The surface this nanobody covers belongs to a bacterial DUF2846 domain-containing protein. It consists of neighbouring strands and their adjoining loops, and it mixes charged and polar side chains with valines and aromatic rings.

Target sequence: MAVPPIPAGEARLWFYRDGGPYEIQASPYLRLNGRVTGIAEPDGAFYRDVAPRHYVVTVDSYLDSYVYQFASIDLAAGKEAYVKVLSMRRDKASGETGFARDIFYTRIIPADTARAEAAPRRFYGGS

Starting nanobody: EVQLVESGGGLVQAGGSLRLSCVASGINSSLLHMAWYRQPPGNERDWVATIERRGTASADSVKGRFTVSRDNAKNTLYLQMNSLEPEDTATYYCWDFKKNIWGQGTLVTVSS

Predicted structure:
Amino acid sequence: MAVPPIPAGEARLWFYRDGGPYEIQASPYLRLNGRVTGIAEPDGAFYRDVAPRHYVVTVDSYLDSYVYQFASIDLAAGKEAYVKVLSMRRDKASGETGFARDIFYTRIIPADTARAEAAPRRFYGGS
Amino acid sequence: EVQLVESGGGLVQAGGSLRLSCVASGINSSLLHMAWYRQPPGNERDWVATIERRGTASADSVKGRFTVSRDNAKNTLYLQMNSLEPEDTATYYCWDFKKNIWGQGTLVTVSS
């Protein structure tokens, strides 16, 4: 896909997610250092142009868990990084009612792999 | 529901040490996903260190001088700061990045 060049003095963060059969009804918030930067749409990708600095990337989840729900990255000017949003199925605890919810988490993916994985996703916006 | 309170800041000479504490209180207050940030006067908050399930990480500017740890029995996160430099002067905040809860901060001033 054709996107504008990274603005001078900035860095670019890409976010992408597969469509996963258990997650199609949820679009959790993504946060950079606690501030919302977007939503993780199923089978989608987007980017944000940001100041070069350290970011802790989190995705909101329905439940506390021991699974990583964050990724950390140092971004330098002119550089890109790729954040994949993943999920796993949570088993219900004994005595819980209702249906199970997925647990969301993030991982930094190496650029070559991430470009291949993100390429088929629907692009829904940039900075 | 969860509250974070930092303490231990103060005035210290360059080369000195301080230990900051961040006490978590409230129902379901765990310290599994925590970070320290600092805000120098007139600047944005900068990352200092993170502690999570697999270990700790810290900014290059503090690596080898600052150590983050936790005491789950006391529900307290610590930042041990050694070999302090004037550029370490800032308000230090603890952050529960899973719950997106920040403490109110504790001021550290490092004099020459």

Residues are numbered sequentially along each chain, not by an antibody scheme. All structures and effects described here are computed predictions of the interface, not measurements.

At the start, the binder's framework meets the target's Asn33, Arg53 and His54. CDR1 and CDR2 lie against the target's Tyr68 and Phe70, while CDR3 spans a stretch from Gly34 and Val56 to Asp64 and Gln69. Mutations are always in the binder, and each design is built on and compared with the running best, initially this starting nanobody.

The first design changes arginine 53 to leucine and phenylalanine 97 to lysine. The binder's Arg53, in CDR2, lies against the target's Tyr68, and Phe97, in CDR3, covers the target's Val56, Thr58 and Phe70. The pair is predicted to be strongly deleterious. No reliable binding mode emerges. Placing a charge on a largely nonpolar patch is a plausible cause, though either mutation could contribute.

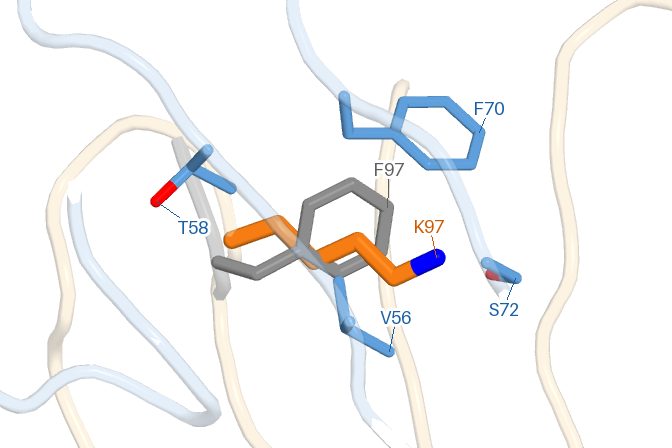
Phenylalanine 97 to lysine, overlaid on the earlier pose near Val56, Thr58 and Phe70, with the old side chain gray, the new one orange and target residues blue. Dashes in these pictures mark polar contacts in a single prediction; only those that persist from model to model count as bonds in the text.

Next come arginine 54 to valine and tryptophan 95 to threonine. Arg54 rests on the target's Tyr68, and Trp95, in CDR3, on its Asn33, Gly34 and Val56. This design ranks lower. Its placement on the target is uncertain, perhaps because two short side chains cannot cover the same area.

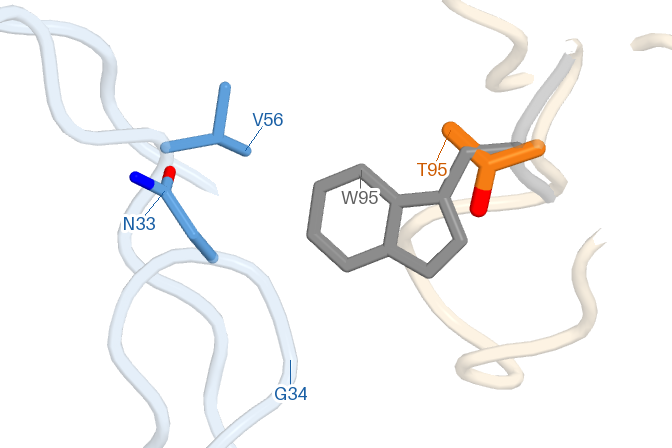
Tryptophan 95 to threonine, overlaid on the earlier pose beside the target's Asn33, Gly34 and Val56.

Changing lysine 98 to glycine removes a CDR3 side chain that forms a salt bridge with the target's Asp64 and a hydrogen bond with its Gln69. The mutation is predicted to improve binding, and the design becomes the running best. Gly98 only grazes Asp64, so contacts do not explain the gain. Polar pairs must pay for shedding water, and these may have been worth little.

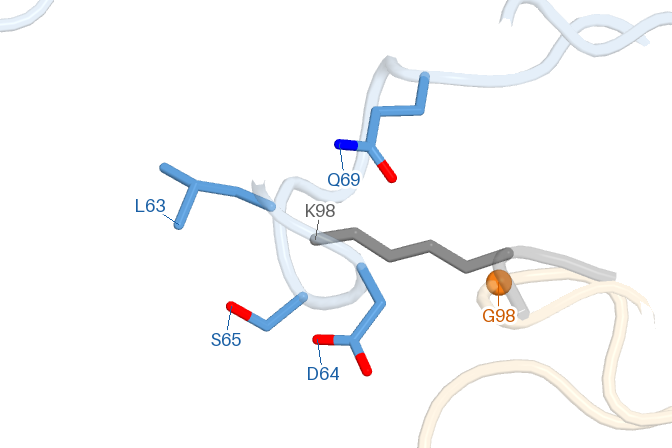
Lysine 98 to glycine, with the target's Asp64, Ser65 and Gln69.

The following design combines arginine 53 to isoleucine with phenylalanine 97 to histidine. In the running best, the binder's Arg53 touches the target's Val67, and Phe97 its Val56 and Phe70. The design ranks far lower. It cannot be positioned with confidence. Histidine keeps a ring but is much more polar, which may suit this patch poorly; the isoleucine's share is unknown.

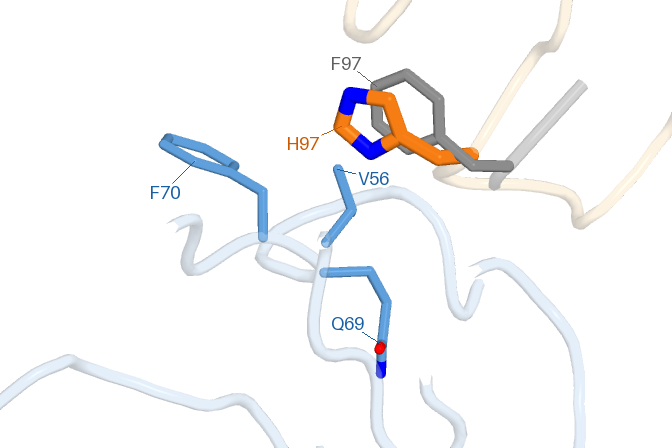
Phenylalanine 97 to histidine, near the target's Val56, Gln69 and Phe70.

Now consider glycine 98 to tyrosine, where the glycine makes only faint contact with the target's Asp64. This is predicted to be neutral, and glycine stays. Tyr98 hydrogen-bonds to the backbone of the target's Val67 and Tyr68 and lies against Val67, Gln69 and Phe70. There is evidently room for a ring, but added contacts need not bring a net benefit.

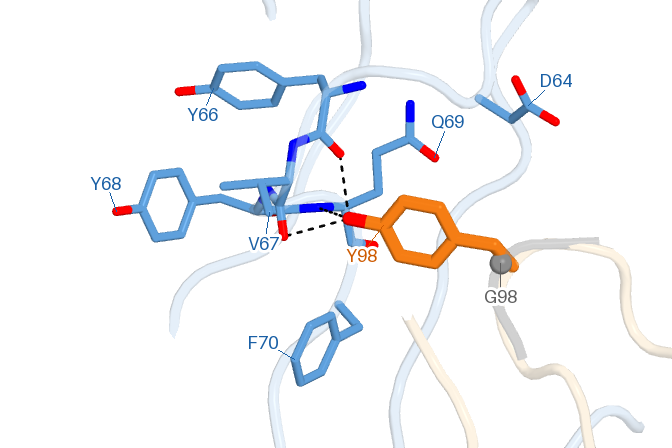
Glycine 98 to tyrosine, beside the target's loop from Tyr66 to Phe70.

Phenylalanine 97 to tyrosine adds a hydroxyl to the ring that sits on the target's Val56 and Phe70. It is predicted to impair binding. Tyr97 keeps both partners, but the binder's Asn100 loses its contact with the target's Gly34, including a backbone hydrogen bond. The extra length and polarity may displace CDR3.

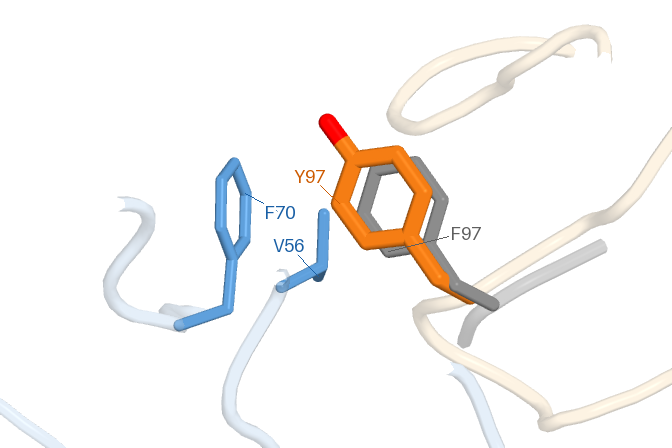
Phenylalanine 97 to tyrosine, with the target's Val56 and Phe70.

Another design pairs histidine 33 to glutamate with asparagine 100 to leucine. His33, in CDR1, brushes the target's Asp64 through Val67 and its Phe70, while Asn100 hydrogen-bonds to the target's Gly34 backbone. The predicted effect is strongly deleterious. No dependable complex is obtained. Glutamate may be repelled by Asp64, and a leucine side chain cannot hydrogen-bond, but the two effects cannot be separated.

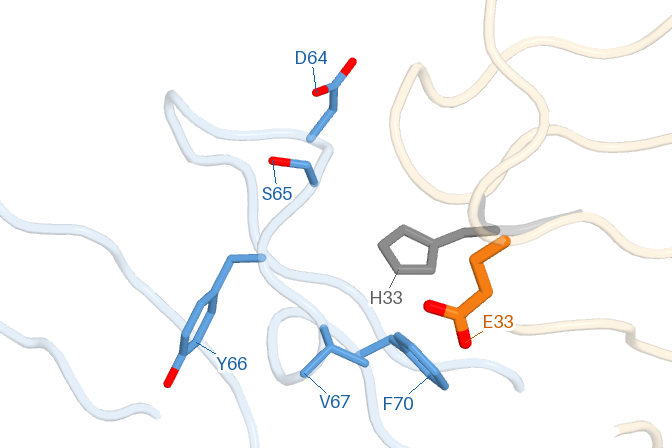
Histidine 33 to glutamate, overlaid on the earlier pose near the target's Asp64, Tyr66 and Phe70.

Glutamate 52 to leucine alters a CDR2 residue that leans on the target's Phe70. The design ranks much lower. Its binding mode is unresolved, although leucine would seem a natural partner for an aromatic ring. The contacts offer no explanation; the glutamate may help to shape CDR2.

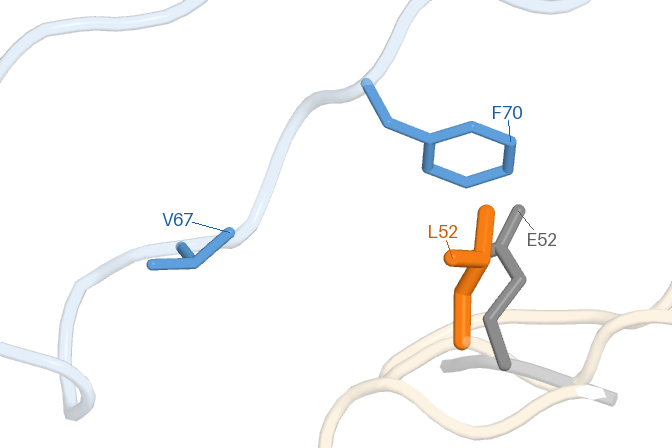
Glutamate 52 to leucine, near the target's Val67 and Phe70.

Arginine 54 to tryptophan is then tried with glycine 98 to asparagine. The arginine lies along the target's Tyr68, and the glycine just reaches its Asp64. Together they are predicted to impair binding. Trp54 finds no lasting partner, Asn98 hydrogen-bonds to the target's Tyr66 backbone, and the binder's Asn100 no longer nestles against Gly34. The new bond apparently fails to offset the losses.

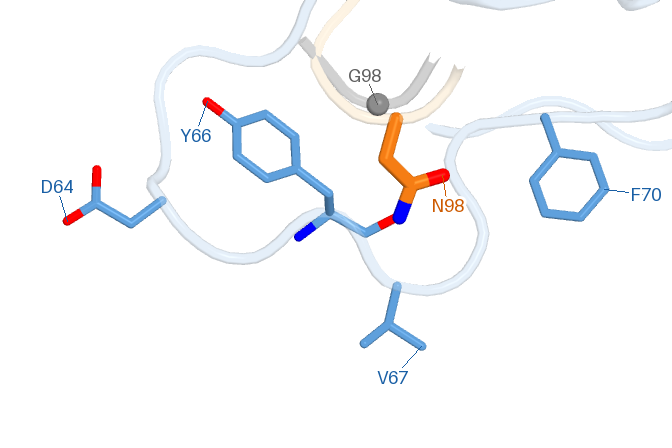
Glycine 98 to asparagine, with the target's Asp64, Tyr66, Val67 and Phe70.

The next design changes serine 30 to lysine and phenylalanine 97 to isoleucine. Ser30, in CDR1, has no persistent contact with the target, whereas Phe97 covers its Val56 and Phe70. This combination is predicted to be strongly beneficial and becomes the running best. Lys30 also stays clear, and Ile97 keeps both partners. A compact, branched hydrocarbon may fit this patch better than a ring, although an indirect contribution from Lys30 cannot be excluded.

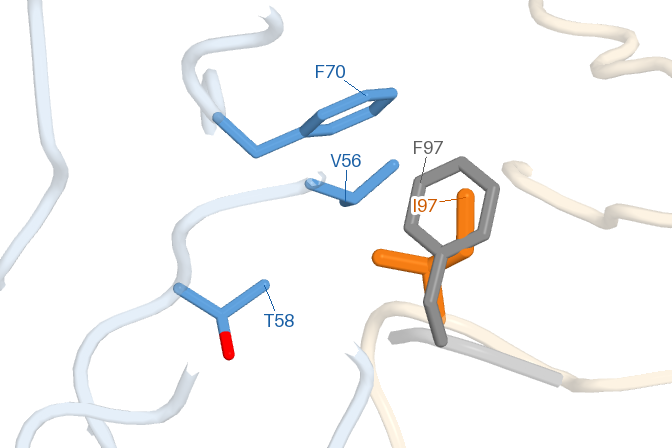
Phenylalanine 97 to isoleucine, with the target's Val56, Thr58 and Phe70.

In CDR2, threonine 50 to isoleucine accompanies glutamate 52 to methionine. Thr50 skims the target's Phe70, and Glu52 rests against it. The design ranks lower. Both new side chains contact Phe70, but the framework salt bridge from the binder's Asp46 to the target's Arg53 disappears. Extra nonpolar bulk here may shift the whole nanobody.

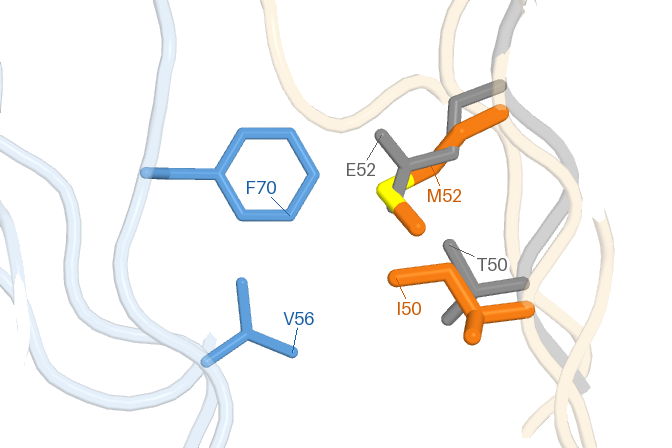
Threonine 50 to isoleucine and glutamate 52 to methionine, near the target's Val56 and Phe70.

Then histidine 33 to arginine is combined with isoleucine 97 to glutamate. His33 now contacts the target's Val67 and Phe70, and Ile97 its Val56 and Phe70. The mutations are predicted to impair binding severely. The nanobody has no well-defined position. Both bring charge to nonpolar residues, where the cost of losing water is probably not repaid.

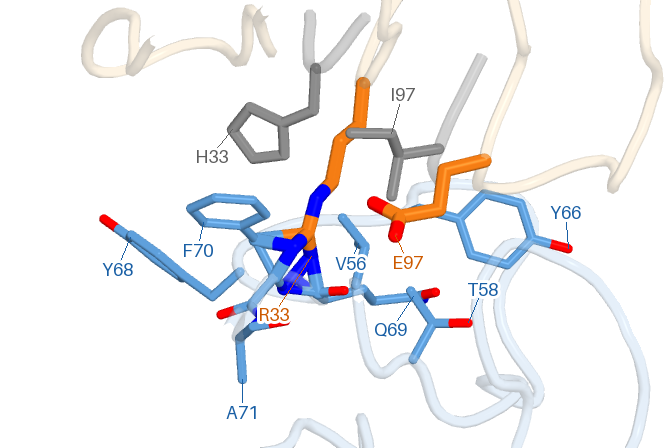
Isoleucine 97 to glutamate and histidine 33 to arginine, near the target's Val56, Tyr66 and Phe70.

Histidine 33 to asparagine comes with arginine 53 to proline. The histidine lies on the target's Val67 and Phe70, while the arginine by now only brushes Val67. This design ranks higher and takes over as the running best. The binder's Asn33 hydrogen-bonds to the target's Tyr66 backbone and Gln69 and still touches Phe70; Pro53 remains marginal. The binder's Leu32, Thr50 and Arg54 also settle against the target's Ser65, Phe70 and Tyr68, respectively. A small neutral amide plausibly complements this loop, and proline may stiffen CDR2, but neither is tested alone.

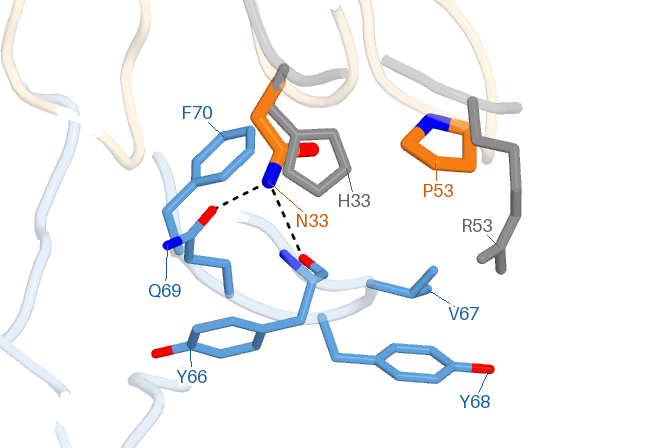
Histidine 33 to asparagine and arginine 53 to proline, beside the target's Tyr66 through Phe70.

Isoleucine 97 to methionine puts an unbranched chain in place of the one touching the target's Val56 and Phe70. It is predicted to be deleterious. Met97 retains those partners, but CDR3 rearranges: Lys99 trades a hydrogen bond to the target's Ser65 for a salt bridge with Asp64, and Asn100 leaves the target's Gly34 for Arg31. Shape therefore seems to matter here as well as hydrophobicity.

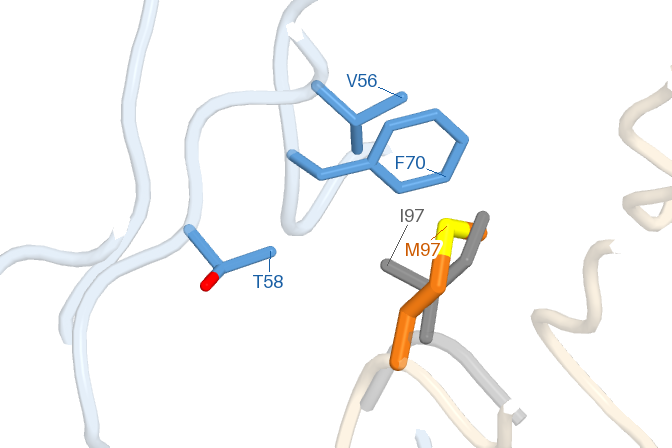
Isoleucine 97 to methionine, with the target's Val56, Thr58 and Phe70.

Aspartate 96 to proline changes a CDR3 residue in only glancing contact with the target's Ser65. The design ranks lower. Pro96 makes no steady contact, the binder's Leu32 leaves Ser65, and its Asn33 loses the hydrogen bonds to Tyr66 and Gln69. Proline restricts the backbone and may thereby disturb neighbouring CDR1.

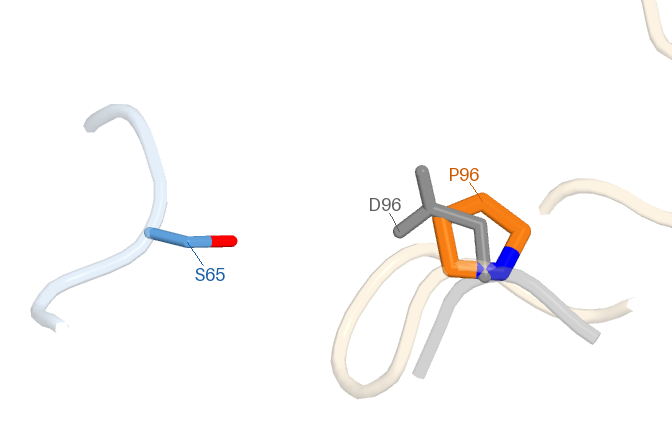
Aspartate 96 to proline, near the target's Ser65.

Leucine 32 to isoleucine is paired with glycine 98 to arginine. Leu32 lies against the target's Ser65 and Tyr66, and Gly98 lightly touches its Asp64 and Gln69. The pair is predicted to impair binding. Ile32 loses steady contact, and Arg98 merely skims Ser65 and Tyr66. The binder's Asn33 also gives up its bond to Gln69, Thr50 slips from Phe70, and Arg54 from Tyr68. Either the altered branching or the long charged chain could unseat the loops.

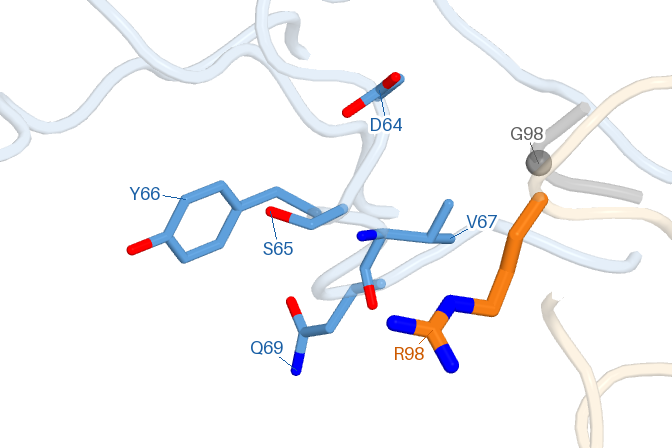
Glycine 98 to arginine, with the target's Asp64, Ser65, Tyr66 and Gln69.

Asparagine 33 to valine is tried alongside arginine 54 to phenylalanine. The asparagine hydrogen-bonds to the target's Tyr66 backbone and Gln69 and touches Phe70, while the arginine rests on Tyr68. The predicted effect is deleterious. Val33 contacts the target's Val67, Tyr68 and Phe70, but Phe54 hardly reaches Tyr68, and the binder's Leu32 and Thr50 lose their packing. Nonpolar contact seems a poor exchange for the amide's bonds, though the phenylalanine may share responsibility.

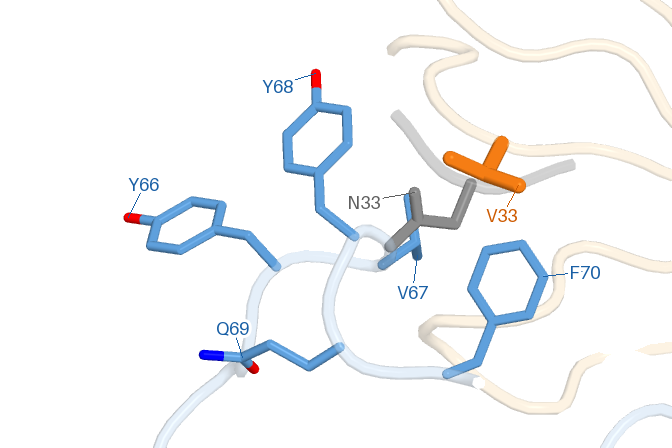
Asparagine 33 to valine, beside the target's Tyr66 through Phe70.

The best design overall thus carries serine 30 to lysine, histidine 33 to asparagine, arginine 53 to proline, phenylalanine 97 to isoleucine and lysine 98 to glycine. It ranks far above the start, and its interface is predicted with confidence.

Its sequence: EVQLVESGGGLVQAGGSLRLSCVASGINSKLLNMAWYRQPPGNERDWVATIEPRGTASADSVKGRFTVSRDNAKNTLYLQMNSLEPEDTATYYCWDIGKNIWGQGTLVTVSS

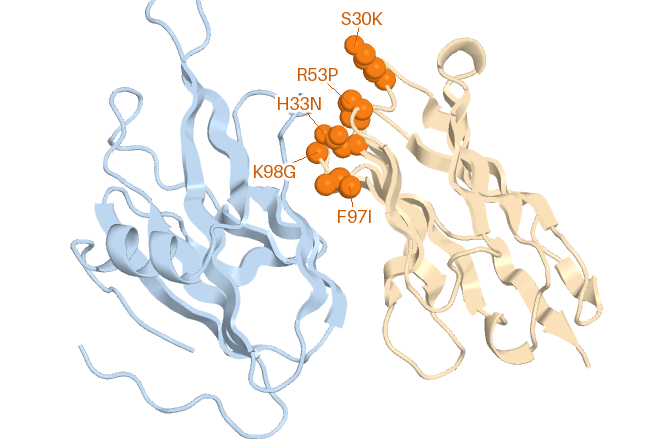
The final complex, with the target pale blue, the binder pale orange and side chains that differ from the start as orange spheres.

For the target's Val56 and Phe70, the predictions favor a compact, branched, nonpolar residue at binder position 97, namely isoleucine. For the adjoining loop, they favor a small neutral amide at binder position 33 that bonds to the Tyr66 backbone and Gln69, with Leu32 beside it on Ser65 and Tyr66. Glycine suffices at position 98, where tyrosine adds no benefit, and proline is accepted at 53.

They also favor keeping the surrounding contacts: the binder's Thr50 and Glu52 on the target's Phe70, Arg54 on Tyr68, the broad Trp95 ring over Asn33, Gly34 and Val56, and Asn100 bonded to the Gly34 backbone. In the framework, Tyr37, Asp46 and Trp47 meet the target's Asn33, Arg53 and His54, though these are never mutated. The features to avoid, several inferred from paired mutations, are charge at binder positions 33 and 97, polar rings or methionine at 97, nonpolar replacements for Glu52 or Arg54, and proline at 96.